# Shaping a nanobody against a bacterial ACT domain-containing protein

The target, an ACT domain-containing protein: MDTIRKVEYFSIVVPDRPGQTFKVLQTLVSAGINLIACNGFPRGRRAQIDVVPDDARRFNSAVKKAGLAFEPKKSGFLIQGEDRPGALAGHLDKLATADINVTAIEALTPGGGRWAAILWVKSADVQRAGRALRAKAK

The starting nanobody, numbered sequentially along its chain: QLQLVESGGGLVQAGGSMRLSCAASGSFRSSIDGWHRQAPGKQRELVAAIMGTGTDYDDSVKGRFTISRDNTKNTVYLQMNSLKVEDTAVYYCARINLVGVARLYWGQGTQVTVSS

A model of the two together, with the target as the first chain:
């Protein structure tokens, strides 16, 4: 039903202005970078943009060429599935049973009756979380 | 596939007003939208952007242009007031879908000509 993948994600913080966000995303997409997921949210007077590229190597090359100040990569889990009651809760229960703290959750709505979320855990917990969720490497 | 269609361009005298519309196929849930313009001999430049309720403008149009969005009509607008000859350009709407795989979509463009 749901698919769960370990993913590499990247964050950039920009002034909280939609023009700045648009330019960052436009630069990546125009460079041929395929972003599987993208989420933006306010952080005080700034905005944080989280992106999940399908090819981290090409992403890093494009970012360096464009001079974009993305933070070092982090690992997370991308969950995708049918939009249904309790879809996320089951995954959170598995992590709680394994005594793994979720440091952040960002829900995504891809449309068409589908849902997605990105879960973050501490770096030290990534391997255990992957096993608890039965996540695929790819 | 998502399609964007601009309308509302044409000829207007300096000091005048004009409203551009960008109608999109399909529902909007999470996107960032922008209006760009390309003057003769110049690069296409972002003029205004909207994400949620937040807006941002290029310095050359601040206070004169207003971007807005009507989700019930799947339409993004650019209200242009106090138009100057320098605003003459082909205006393009653009969208980056923030849901699923991010993709950049462009409209075909609409000509705006400001005469003195």
């Amino acid at each position: 039903m749901d698919t769960i993948r370990k993913v590499e994600y990247f964050s950039i913080v920009v002034p909280d202005r939609p023009g700045q966000t648009f330019k960052v995303l436009q630069t990546l997409v125009s460079a041929g970078i395929n972003l599987i997921a993208c989420n933006g949210f306010p952080r005080g007077r700034r905005a944080q943009i989280d992106v999940v590229p399908d090819d981290a190597r090409r992403f890093n090359s494009a970012v360096k060429k464009a001079g974009l100040a993305f933070e070092p990569k982090k690992s997370g889990f991308l969950i995708q599935g049918e939009d249904r009651p309790g879809a996320l809760a089951g995954h959170l229960d598995k992590l709680a049973t394994a005594d793994i703290n979720v440091t952040a959750i960002e829900a995504l709505t891809p449309g068409g009756g589908r849902w997605a979320a990105i879960l973050w855990v501490k770096s030290a917990d990534v391997q255990r979380a992957g096993r608890a969720l039965r996540a695929k490497a790819k | 596939q998502l399609q964007l269609v601009e309308s509302g361009g044409g000829l207007v005298q300096a000091g005048g007003s004009m409203r551009l519309s960008c109608a999109a196929s399909g529902s909007f849930r999470s996107s960032i939208d922008g209006w760009h313009r390309q003057a003769p001999g110049k690069q296409r430049e972002l003029v205004a952007a909207i994400m949620g309720t937040g807006t941002d403008y290029d310095d050359s149009v601040k206070g004169r242009f207003t971007i807005s969005r009507d989700n019930t009509k799947n339409t993004v607008y650019l209200q242009m007031n106090s138009l100057k000859v320098e605003d003459t350009a082909v205006y393009y709407c653009a969208r980056i879908n923030l849901v699923g795989v991010a993709r950049l979509y462009w409209g075909q463009g609409t000509q705006v000509t400001v005469s003195s």

All structures and binding outcomes here are computed predictions, not measurements.

## CDR2, CDR3 and the target's Arg17 to Gly19

Q: Is the G54S+V99S variant predicted to strengthen or weaken binding?

A: It is predicted to strengthen it, and becomes the parent for the next swaps. In the binder's CDR2, Gly54 only grazes target Pro18, whereas serine rests against it. In CDR3, Ser99 gives up the contact Val99 makes with target Thr109. The added packing may help, but neither swap is tested alone.

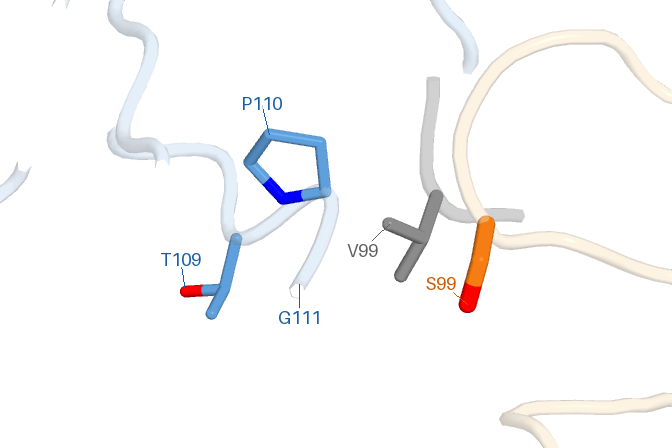
V99S near target Thr109, Pro110 and Gly111, with the old side chain gray, the new one orange and target residues blue. The close-ups each come from a single predicted structure, whose polar contacts are dashed; the text goes by what most predictions agree on, which may be fewer bonds.

Q: If D56Y+I96V is the only difference from the parent, does predicted binding stay the same?

A: No, it falls sharply. Binder Asp56 forms a salt bridge with target Arg17 and a hydrogen bond to the Gly19 backbone, while binder Ile96 lies against target Phe22, Leu25 and Gln26. The variant has no reliable bound position. Tyrosine removes the charge and valine shortens a hydrophobic contact, so either could be responsible.

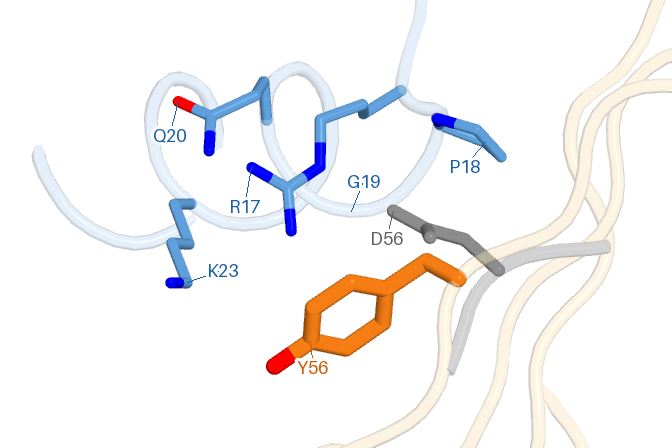
D56Y with target Arg17, Pro18 and Gly19.

Q: So if I introduce T55G, does predicted binding go down?

A: No, it holds about steady, and the parent is kept. Binder Thr55 only brushes target Pro18, and glycine makes no lasting contact. Binder Ser54 also loses its packing against that proline, suggesting that this edge of CDR2 is forgiving.

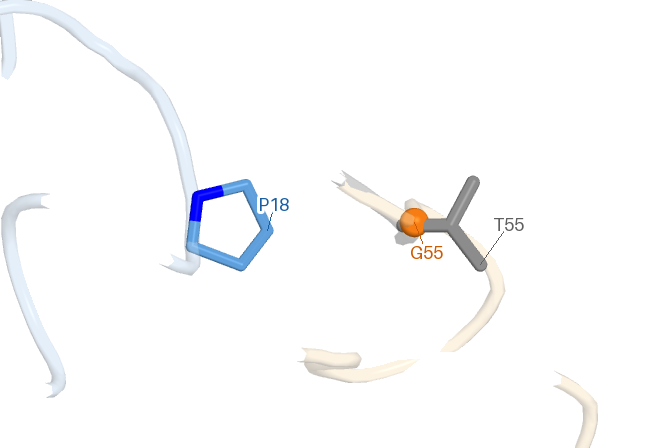
T55G beside target Pro18.

## Around the target's Pro18 and Phe22

Q: Is the nanobody expected to bind better with I32V+L98H?

A: No, far worse. Ile32 in the binder's CDR1 sits against target Pro18, Thr21 and Phe22, while Leu98 in CDR3 skims target Leu25 and Cys38. The variant cannot be placed with confidence. Trimming one hydrophobic side chain and making the other more polar could both weaken packing.

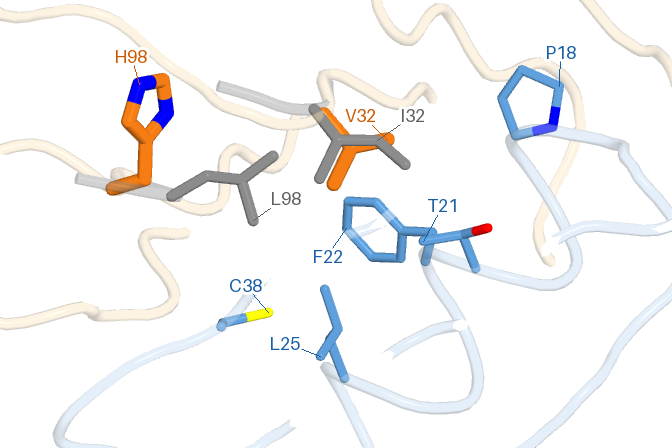
I32V+L98H laid onto the parent's pose, with target Pro18, Thr21, Phe22, Leu25 and Cys38.

Q: Can A49Y be regarded as beneficial for engaging the target?

A: No, it is predicted to be highly detrimental. Ala49 in the binder's CDR2 meets target Pro18 with just a methyl group. With tyrosine, no convincing complex emerges, probably because the ring needs more room than this spot offers.

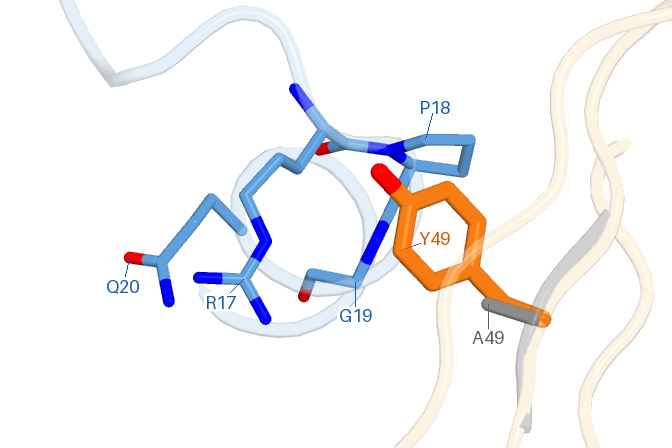
A49Y laid onto the parent's pose, with target Arg17 to Gln20.

Q: Is I32W predicted to strengthen or weaken binding?

A: To weaken it greatly. The fit of binder Ile32 against target Pro18, Thr21 and Phe22 gives way to an uncertain arrangement. Tryptophan is also hydrophobic, so its size and shape are the likelier problem.

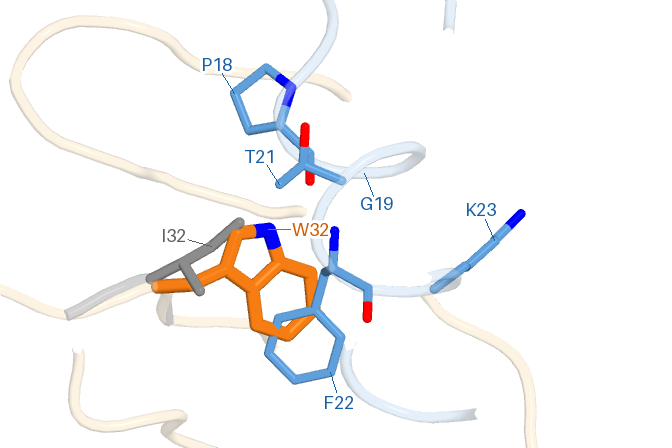
I32W laid onto the parent's pose, with target Pro18, Thr21 and Phe22.

Q: With G34Y as the only change, does modelled binding remain the same?

A: No, it decreases steeply. Gly34 in the binder's CDR1 lightly touches target Phe22, and the tyrosine variant has no dependable pose. Having no side chain here may be what leaves room for the target's ring.

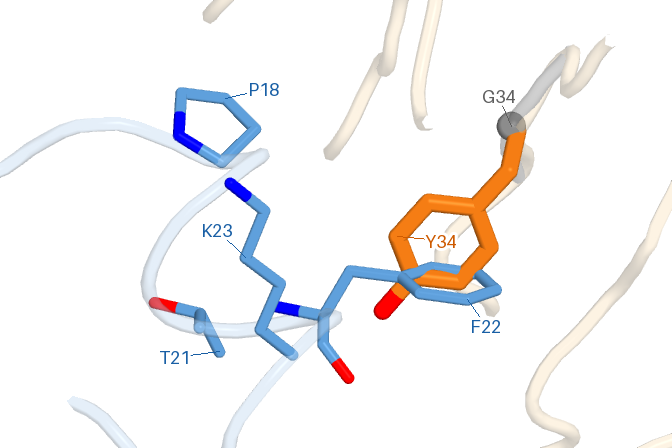
G34Y laid onto the parent's pose, with target Pro18, Thr21, Phe22 and Lys23.

## CDR3, the target's helix and Leu35

Q: If I introduce L104V, does predicted binding go down?

A: Yes, it drops a long way. Leu104 in the binder's CDR3 leans on Val29 in the target's helix, and with valine the binding position becomes unclear. A shorter side chain that branches nearer the backbone may fail to reach the helix.

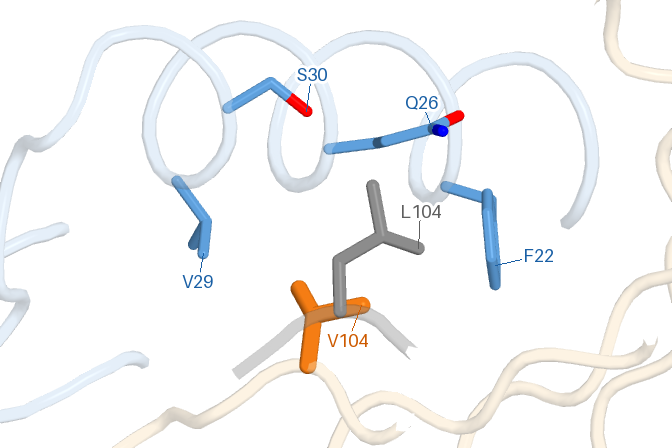
L104V with target Phe22, Gln26, Val29 and Ser30.

Q: Is binding expected to be better with A102K?

A: No, worse. Binder Ala102 nestles against target Leu35, while the lysine variant yields no trustworthy contacts. A long, charged side chain is plausibly a poor partner for that leucine.

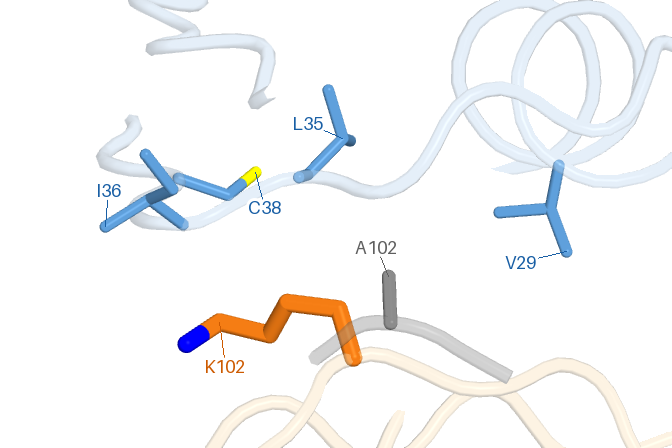
A102K with target Val29, Leu35, Ile36 and Cys38.

Q: Does A102W count as beneficial for binding?

A: No, it is computed to be very harmful. Tryptophan offers target Leu35 more hydrophobic surface than binder Ala102 does, yet the variant finds no clear placement. The double ring is probably too bulky.

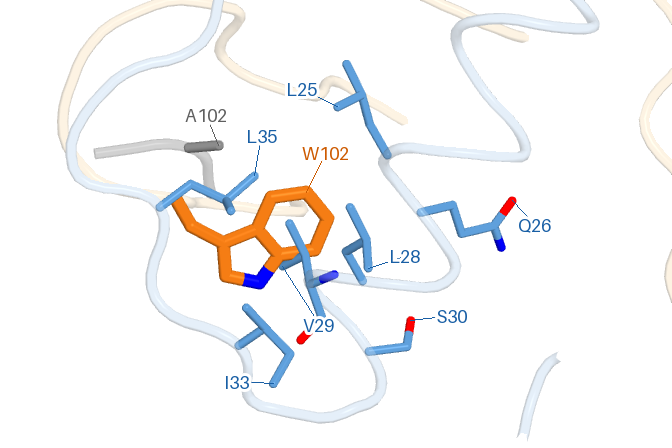
A102W laid onto the parent's pose, with target Leu25, Val29, Ile33 and Leu35.

Q: Is G100I+V101I predicted to tighten or loosen binding?

A: To loosen it. Binder Gly100 grazes target Leu35 and Ile36, and binder Val101 grazes target Asn34 and Leu35. The variant's pose is uncertain, and such light contacts don't explain the loss. Added bulk or the loss of a flexible glycine might reshape CDR3.

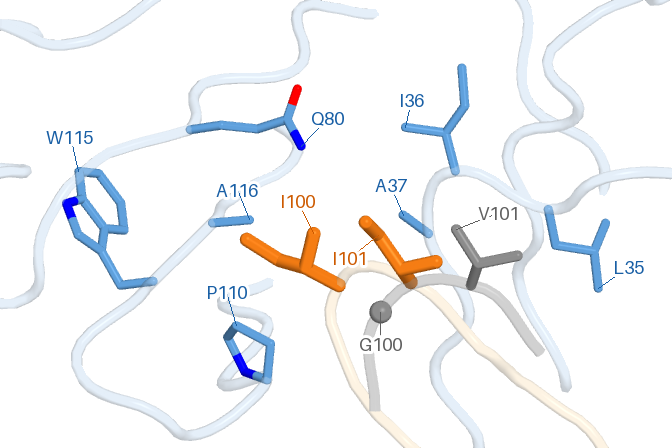
G100I+V101I with target Leu35, Ile36, Ala37, Pro110 and Trp115.

## The binder's Ile96 and CDR2

Q: If only Y57S+I96V separates a variant from the parent, is predicted binding unchanged?

A: No, it decreases. Tyr57 in the binder's CDR2 hardly reaches target Arg17, whereas binder Ile96 covers target Phe22, Leu25 and Gln26. No reliable complex results. Valine may leave a gap against the helix, but losing the tyrosine could also unsettle CDR2.

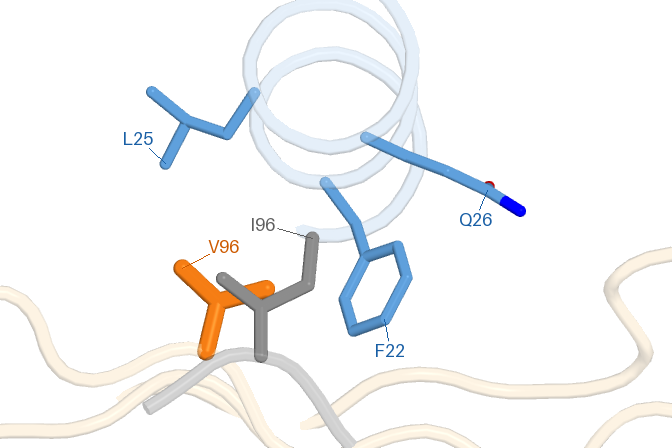
I96V with target Phe22, Leu25 and Gln26.

Q: So if I make A49W+I96S, does modelled binding fall?

A: Yes, heavily, and no pose is convincing. Tryptophan may crowd target Pro18 where binder Ala49 fits, as inferred for tyrosine. Serine also removes most of the hydrophobic surface that binder Ile96 presents to the helix. The two effects can't be separated here.

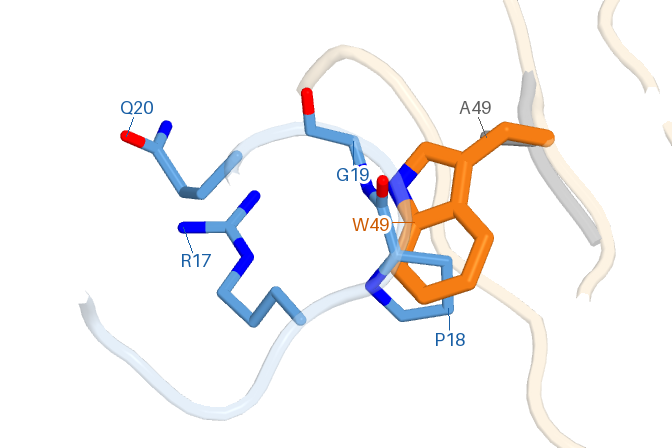
A49W laid onto the parent's pose, with target Arg17 to Gln20.

Q: Is the nanobody predicted to bind better with I96Q?

A: No, worse. This swap isolates binder position 96, and is enough to leave the complex ill defined. Glutamine has the length to reach target Phe22 and Leu25, but its polar amide probably suits them less well than isoleucine's hydrocarbon.

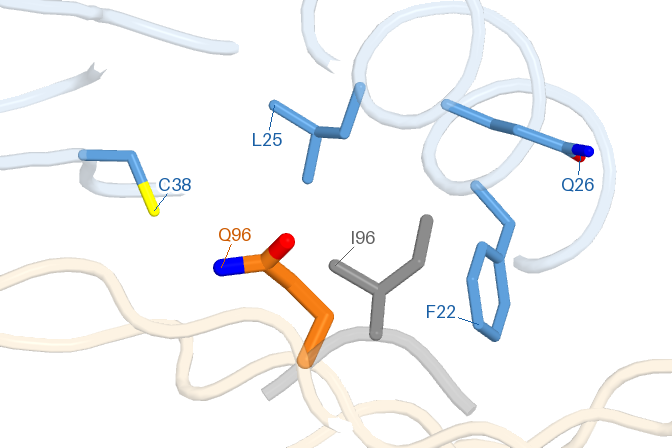
I96Q with target Phe22, Leu25, Gln26 and Cys38.

## CDR3 beside the target's Val29

Q: Can R103T be regarded as beneficial for engaging the target?

A: Yes, it is predicted to help, and the variant becomes the parent. Binder Arg103 only brushes target Val29, and threonine makes no consistent target contact, so the contacts don't explain the gain.

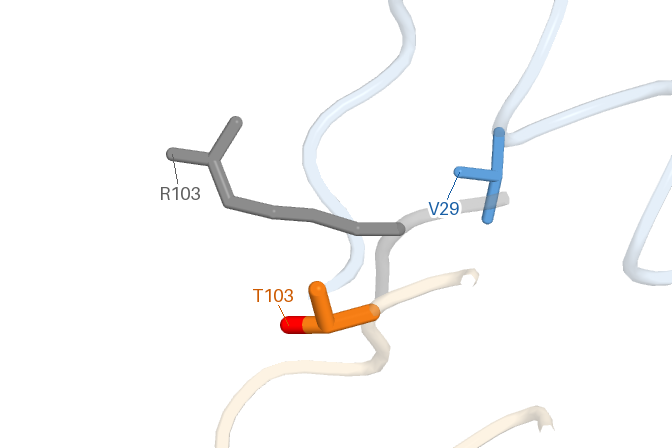
R103T beside target Val29.

Q: Is L104F predicted to strengthen or weaken binding?

A: To weaken it severely. In this parent, binder Leu104 lightly touches target Phe22, Gln26, Val29 and Ser30, and phenylalanine leaves the pose in doubt. With both a smaller and a larger replacement faring badly, leucine's shape seems to matter.

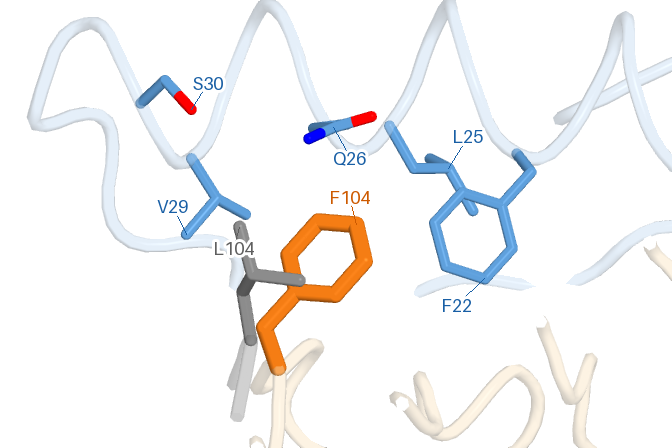
L104F with target Phe22, Leu25, Gln26, Val29 and Ser30.

Q: If A102V is the only difference from the parent, does predicted binding stay the same?

A: No, it increases greatly, and this variant becomes the parent. Like alanine, binder Val102 rests against target Leu35 and shares a backbone-to-backbone hydrogen bond with it. Nearby, binder Leu104 now settles onto target Phe22. Valine may fill the space without lysine's charge or tryptophan's bulk, and its preference for an extended backbone could steady the loop.

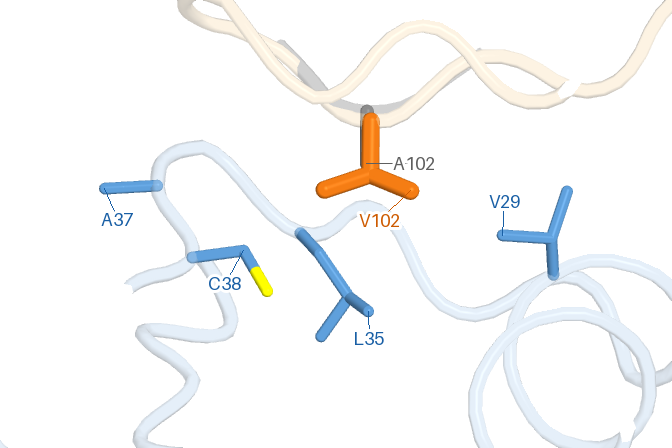
A102V with target Val29, Leu35, Ala37 and Cys38.

## The salt bridge to the target's Arg17

Q: So if I introduce D56E, does predicted binding go down?

A: Yes, it drops. Binder Glu56 keeps the salt bridge to target Arg17 and the hydrogen bond to the Gly19 backbone, but no longer packs against that glycine. Binder Met51 also loses its contact with target Pro18. The extra methylene may nudge CDR2 away from the surface.

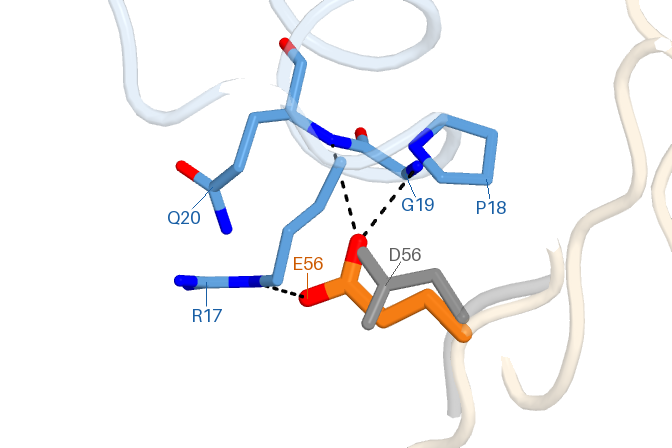
D56E with target Arg17, Pro18, Gly19 and Gln20.

## The whole interface

The best design carries G54S+V99S+A102V+R103T. It is predicted to bind far better than the starting nanobody, with moderate confidence in the modelled interface.

Its sequence: QLQLVESGGGLVQAGGSMRLSCAASGSFRSSIDGWHRQAPGKQRELVAAIMGTSTDYDDSVKGRFTISRDNTKNTVYLQMNSLKVEDTAVYYCARINLSGVVTLYWGQGTQVTVSS

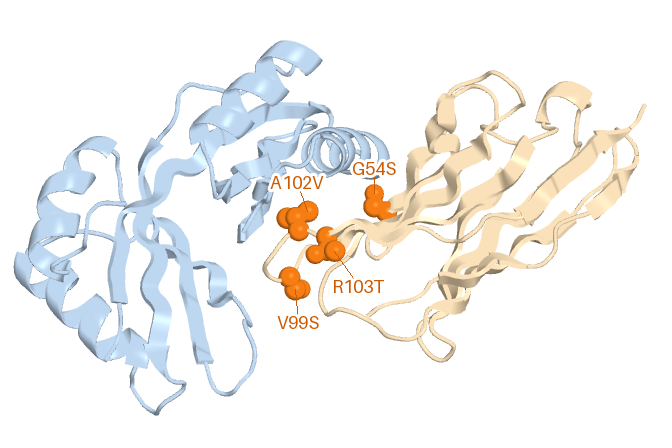
The final complex, with the target pale blue, the binder pale orange and the side chains that differ from the start as orange spheres.

The predictions favor a closely fitted hydrophobic surface around the target's Pro18, Phe22 and Leu25. Binder Ile32, His36, Leu46, Ala94, Ile96 and Leu104 surround the phenylalanine, while binder Ala49, Met51 and Ser54 meet the proline. Among the side chains tried, the preference is for isoleucine at binder positions 32 and 96, leucine at 104, and very small residues at 34 and 49.

Two anchors flank this patch. Target Arg17 and Gly19 favor a short acid, aspartate, at binder position 56. Target Leu35 favors a compact hydrophobic residue, valine, at binder position 102, alongside the backbone hydrogen bond. Binder positions 99 and 103 appear to need no steady target contact.

In the binder, the predictions argue against aromatic rings at 32, 34, 49, 102 and 104, a polar residue at 96 and lysine at 102. They also disfavor changes as modest as one more carbon at 56 or one fewer at 104.